# Side-chain swaps in a nanobody against LptC

A glutamate on a loop, with a leucine and several lysines nearby, marks a patch on LptC, the periplasmic protein of the lipopolysaccharide export ABC transporter from Ichthyobacterium seriolicida. The binder modelled against it is a nanobody. All structures and binding effects here are computed and would need testing by experiment.

Target sequence: MSCENNIEEIDKIIDISEMRTNYAKSLNLVYTDSGRVKVRFKTPEVIAFDKKEEPYREFPKGIEVSVFNDEVEGAANFIKSNYAKEYTTKGFLELKSNVIIINSKGDTIYTEELFWDRVTKKIYSEDLVKISSKNETLIGKNGFEAPDDMSTYNLKGISGDINME

Starting nanobody: QVQLQESGGGLVQPGGSLRLSCAASGFTFSDYSMRWYRQAPGEEREFVAFISHNGRSTNYADSVKGRFTISRDNGKNTLYLQMNSLKPEDTAVYFCVASYVGEPESWGQGTQVTVSS

Predicted complex (target, then binder):
Amino acid sequence: MSCENNIEEIDKIIDISEMRTNYAKSLNLVYTDSGRVKVRFKTPEVIAFDKKEEPYREFPKGIEVSVFNDEVEGAANFIKSNYAKEYTTKGFLELKSNVIIINSKGDTIYTEELFWDRVTKKIYSEDLVKISSKNETLIGKNGFEAPDDMSTYNLKGISGDINME
Amino acid sequence: QVQLQESGGGLVQPGGSLRLSCAASGFTFSDYSMRWYRQAPGEEREFVAFISHNGRSTNYADSVKGRFTISRDNGKNTLYLQMNSLKPEDTAVYFCVASYVGEPESWGQGTQVTVSS
């Protein structure tokens, strides 16, 4: 039985508090359980600001996260951005610039800014969002809110074209 | 058709300032996020700054933080880059880049900025 919500495994990988410096390059971290890959996290660069009143990590060149389960060949979920910032004590992430999320059903979310609250298990944006599914493309000009597994979603300021081919 | 035309480049002394503009046409400017990139001779293109479609979110390369400010005027379909405290290392061709979520980027032709005494 694979984990039904492997997105939470990302937290286990992003914990890089053991660095000798506040800086690391070209991280490629893999979390395994019982010999099986569950999460792959890649970043070209991470900078830790552990001495701040609110500690955070910055990923100035972005992140790429693949989440795996036993029900889908390849990654079940995929998260990418060109910038990220993690508030480590809050369990809160900001993703910015070319944010792409692919859920386990193959729906793809595109936005330029996304907030991920790991405590409430929600993702949301107030920026323009595009959601592409099998037969339709929907736009939320004022953002969206969803659980972090993207099982459902609420778009704000909806407009869209259905392109049936 | 996305059309982008940069202007405002030129020759400036170290410590000086320039303001770049990018005039946009052929698309709904307020639906697009905007970026500045730069390229020095013999170098790869380098991200400089980002601004979201409504202007609420910005992001900067570390090398320009505190010196450069990206802004946009959706009423005039214009993107700006205010460059202060310029250094010789800022010498490059600066490109205006437009993107709609999930679509390929569209690039302007660039404007030359040269910082030299």

Numbering runs sequentially along each chain, without an antibody scheme. At the start, the binder's S33, R35 and F50 gather around the target's glutamate, E112, while its D31, H53, Y100 and V101 rest on the target's L128. Each candidate is compared with the working design, the best one so far.

## H to R at position 53, Y to S at position 100

What follows from changing CDR2 and CDR3 together? The pair is predicted to be strongly deleterious, and no reliable pose emerges. H53 hydrogen-bonds to the target's D127 and L128 backbone, while Y100 lies against its L128 and I139. Serine probably cannot replace that ring's surface, but neither swap is isolated.

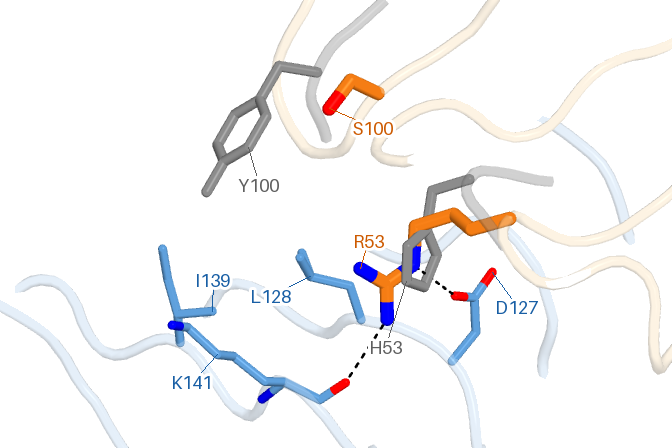
H to R at position 53 and Y to S at position 100 near the target's D127, L128, I139 and K141, with old side chains gray, new ones orange and target residues blue. Throughout, dashed lines are the polar contacts of just the one model drawn; a bond that most other predictions lack is treated as absent in the text.

## S to H at position 33, V to M at position 101

How do two larger side chains fare? The predicted effect is highly deleterious, with no dependable placement of the binder. S33 in CDR1 hydrogen-bonds to the target's E112, and V101 in CDR3 nestles among its Y110, T111, L128 and K130. Either replacement may crowd a close fit.

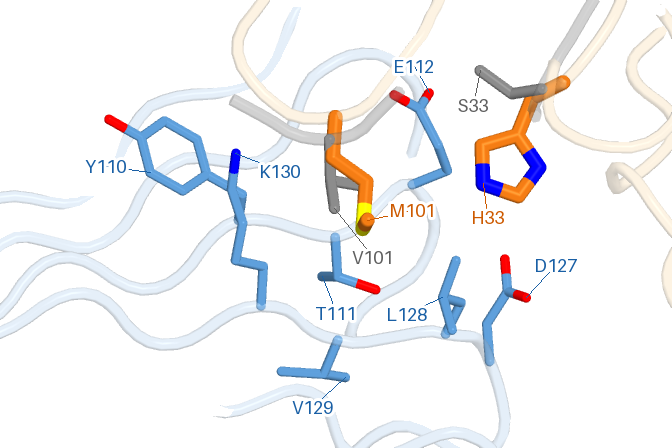
S to H at position 33 and V to M at position 101 beside the target's Y110, T111, E112, L128 and K130.

## S to D at position 57, Y to K at position 100

What about introducing two charges? This candidate's swaps are predicted to be very deleterious, leaving the pose uncertain. S57 in CDR2 hydrogen-bonds to the target's E113, which could repel aspartate. Lysine may also be a poor substitute for Y100 on a nonpolar surface.

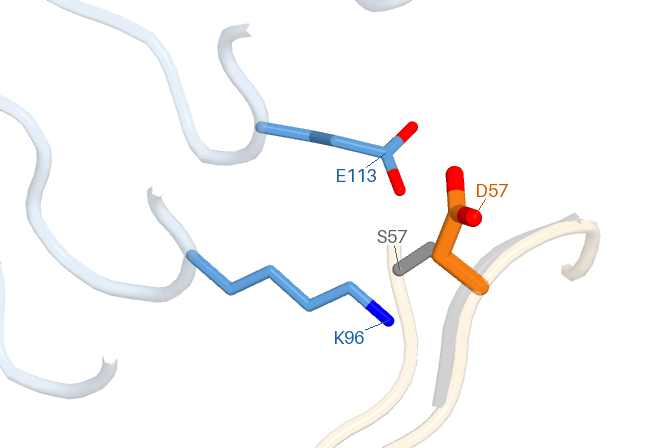
S to D at position 57, laid onto the earlier pose, with the target's K96 and E113.

## R to H at position 35, G to M at position 102

What happens when CDR1's arginine and CDR3's glycine change? A large deleterious effect is predicted, without a credible pose. R35 forms a salt bridge with the target's E112 and hydrogen bonds with its S97 and N98, a network that the shorter, mostly uncharged histidine seems unlikely to sustain. G102 only grazes the target's Y110 and K130, though replacing it could also contribute.

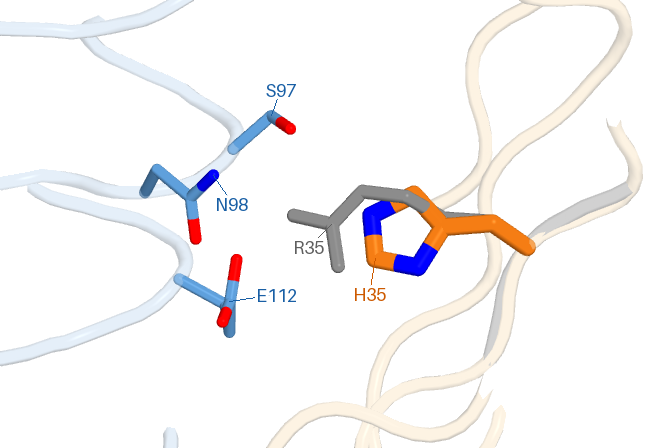
R to H at position 35, laid onto the earlier pose, with the target's S97, N98 and E112.

## Y to M at position 100, G to N at position 102

How does CDR3 take these two swaps? Together they are predicted to be severely deleterious, and the binder finds no convincing position. Methionine stays nonpolar but lacks Y100's flat ring, while asparagine restricts the backbone more than glycine. Either could unsettle the loop.

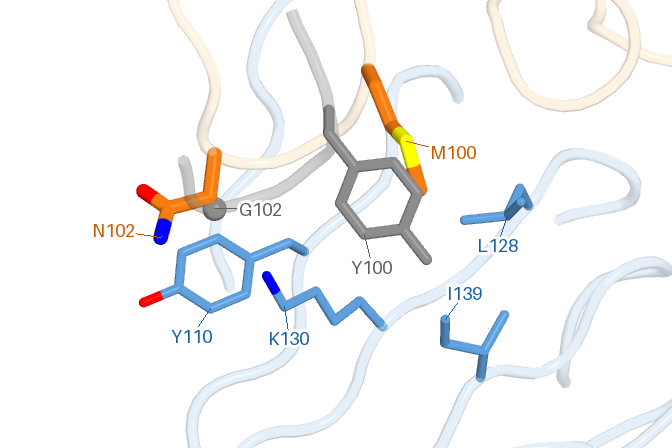
Y to M at position 100 and G to N at position 102 near the target's Y110, L128, K130 and I139.

## F to M at position 50, S to T at position 52

What do these CDR2 swaps do? They are predicted to be beneficial, and both enter the working design. M50 keeps phenylalanine's contact with the target's E112 and adds S97. T52 rests against the target's D127, which serine hardly reached. The binder's T58 backbone and N59 also gain contacts with the target's K96. A closer fit along CDR2 may explain the shared gain.

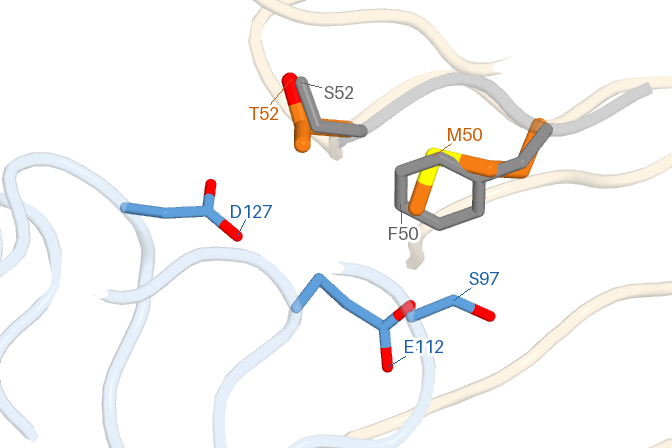
F to M at position 50 and S to T at position 52 with the target's S97, E112 and D127.

## S to N at position 33, Y to M at position 100

How do asparagine in CDR1 and methionine in CDR3 combine? The prediction is strongly deleterious, with no trustworthy pose. In the working design, S33 sits against the target's E112, where asparagine may be too bulky. Y100 now only brushes the target's L128 and I139, so lost ring contacts explain little.

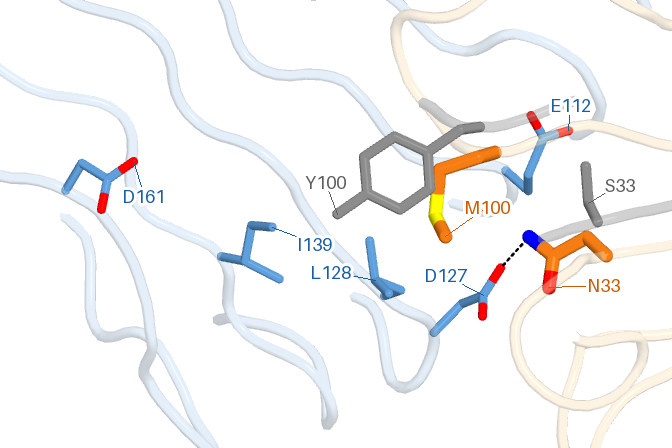
S to N at position 33 and Y to M at position 100 near the target's E112, L128 and I139.

## H to Y at position 53

What does a larger ring do here? It is predicted to be deleterious. Tyrosine still touches the target's L128 and reaches K141, hydrogen-bonding to its backbone, but gives up histidine's bonds to D127 and the L128 backbone. Elsewhere, the binder's S99 gains a bond to E112, while its T58 and E103 lose their links to the target's K96 and K130. The position seems to prefer a partner for D127.

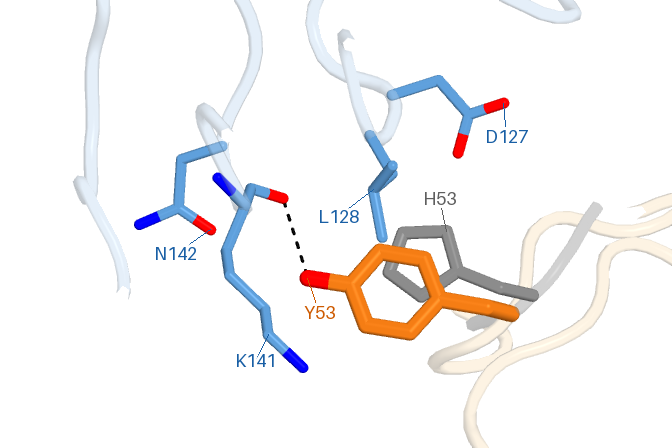
H to Y at position 53 beside the target's D127, L128 and K141.

## S to K at position 99

How does lysine fare at this CDR3 position? The swap is predicted to be beneficial and is carried forward. Serine scarcely meets the target's N98 and E112, whereas the longer lysine lies against N98. Positive charge near E112 might help too, although no salt bridge appears.

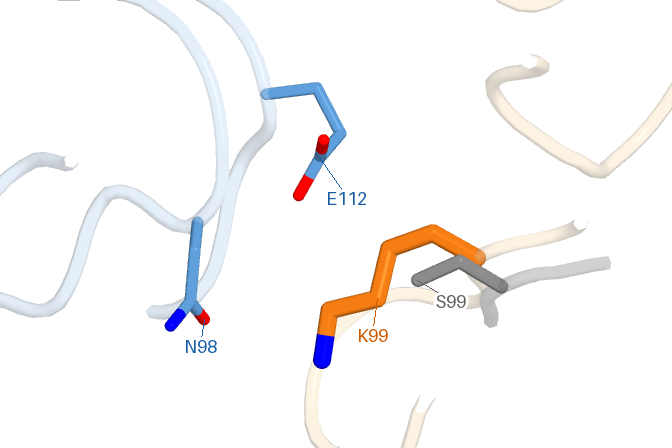
S to K at position 99 with the target's N98 and E112.

## S to F at position 57, V to N at position 101

What if a polar position turns aromatic and a nonpolar one turns polar? The result is predicted to be highly deleterious, and the binder adopts a different pose. S57's hydrogen bonds to the target's K96 and E113 disappear, as does V101's cluster of contacts. F57 instead meets target residues including L138 and Y153, and N101 bonds along the stretch from S133 to T137. These new contacts apparently fail to compensate.

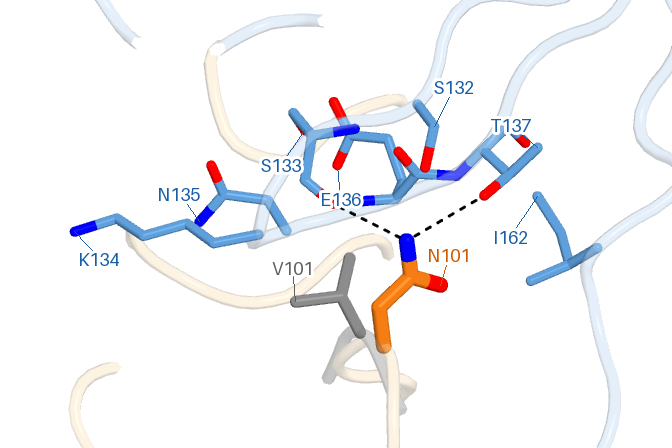
V to N at position 101, with the old binder laid onto the new pose, beside the target's S133, N135, E136 and T137.

## M to F at position 50, H to R at position 53

What comes of restoring phenylalanine alongside arginine? This combination is predicted to be beneficial, and the candidate becomes the working design. F50 covers the target's K96, S97 and E112, where M50 was touching only S97. R53 replaces histidine's hydrogen bonds with a salt bridge to the target's D127 and a bond to the K141 backbone, still leaning on L128. The binder's T52 shifts from D127 to E113, its N59 leaves K96, and its D62 comes near the like-charged E45.

Neither swap earns sole credit. Still, arginine's acceptance here suggests that serine at position 100 was the liability in the first candidate.

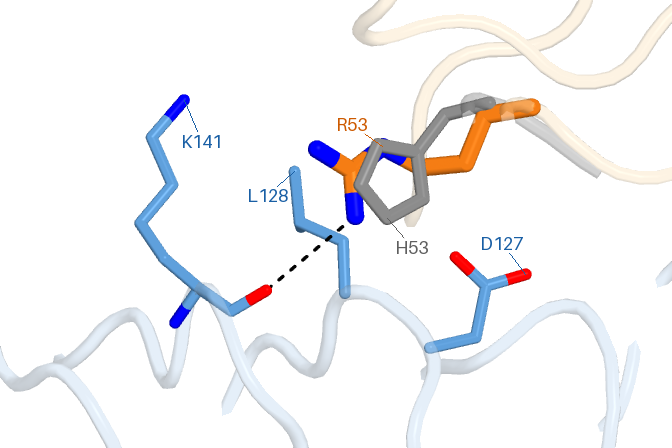
H to R at position 53 with the target's D127, L128 and K141.

## D to E at position 31, R to N at position 53

What about a longer acid and an uncharged amide? The pair is predicted to be roughly neutral, so the working design stands. E31 in CDR1 preserves aspartate's salt bridge to the target's K141 and contact with L128. N53 holds the target's D127 through hydrogen bonds, and the binder's R56 gains a salt bridge to E126. These may offset arginine's lost contacts.

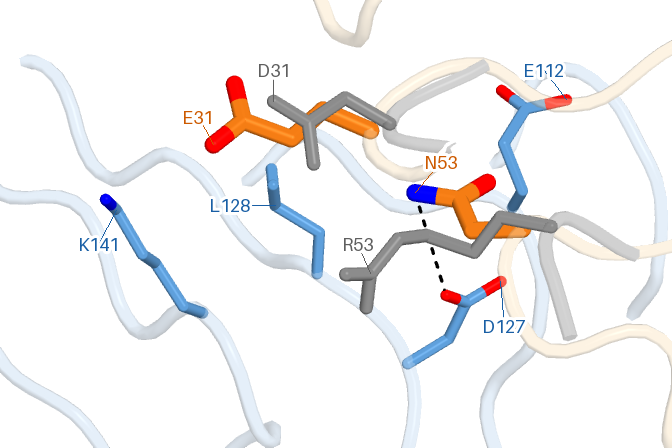
D to E at position 31 and R to N at position 53 near the target's D127, L128 and K141.

## F to D at position 50

What does an acid do in place of this ring? On its own, the swap is predicted to be strongly deleterious. Phenylalanine spans the target's K96, S97 and E112, but aspartate just skims S97. Lost nonpolar bulk, which methionine also supplied, and a negative charge near E112 are likely causes.

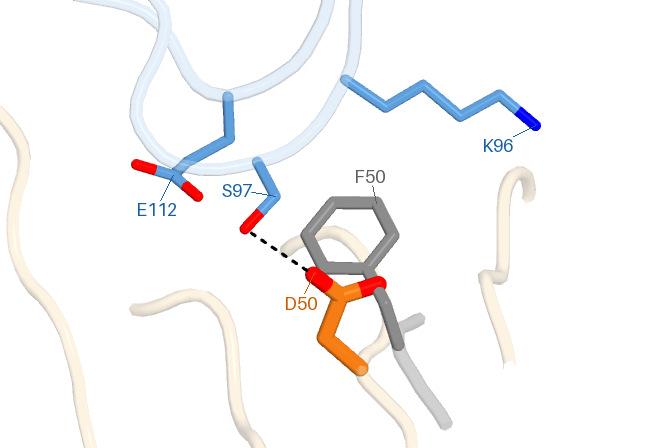
F to D at position 50 with the target's K96, S97 and E112.

## G to E at position 102

How does glutamate fare near the target's K130? It is predicted to be deleterious. Where glycine made only glancing contact, E102 forms a salt bridge with K130 and rests on the target's Y110, but the neighbouring V101 loses the target's T111. The loop may need glycine's small size or flexibility more than another charge pair.

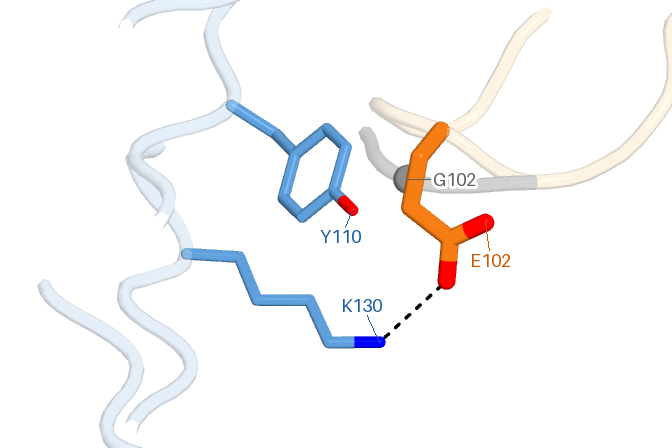
G to E at position 102 beside the target's Y110 and K130.

## G to P at position 102

And proline at the same spot? A deleterious effect is predicted here too. Proline presses against the target's Y110 and K130, yet V101 trades the target's L128 and K130 for E112, and the binder's D31 also loses L128. As with glutamate, replacing glycine appears to displace useful neighbours.

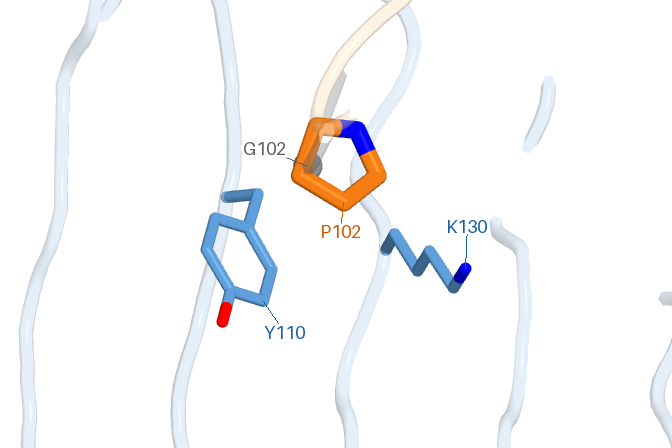
G to P at position 102 beside the target's Y110 and K130.

## What this target wants from a binder

The best design overall carries S to T at position 52, H to R at position 53 and S to K at position 99, with F50 restored. It is predicted to be far better than the start, and its interface is modelled with confidence.

Final nanobody: QVQLQESGGGLVQPGGSLRLSCAASGFTFSDYSMRWYRQAPGEEREFVAFITRNGRSTNYADSVKGRFTISRDNGKNTLYLQMNSLKPEDTAVYFCVAKYVGEPESWGQGTQVTVSS

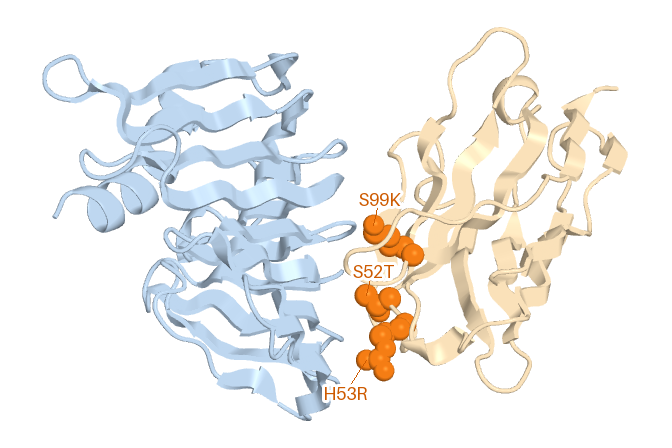
The final complex, with the target pale blue, the binder pale orange and side chains that differ from the start as orange spheres.

Around the target's E112, the predictions favor a small S33, a positive R35 and a bulky nonpolar side chain at binder position 50. Position 53 suits a partner for the target's D127, such as arginine, and position 31 an acid facing its K141. The binder's Y100 and V101 cover the target's L128, and S57 bonds to its K96 and E113, though the evidence for keeping these three, S33 and R35 comes from paired swaps. T52 belongs to a favored pair, and K99 is favored alone, although its contact with N98 is not evident in the final model.

The predictions argue against aspartate at position 50, tyrosine at position 53 and replacing G102, even when the new side chain adds contacts of its own.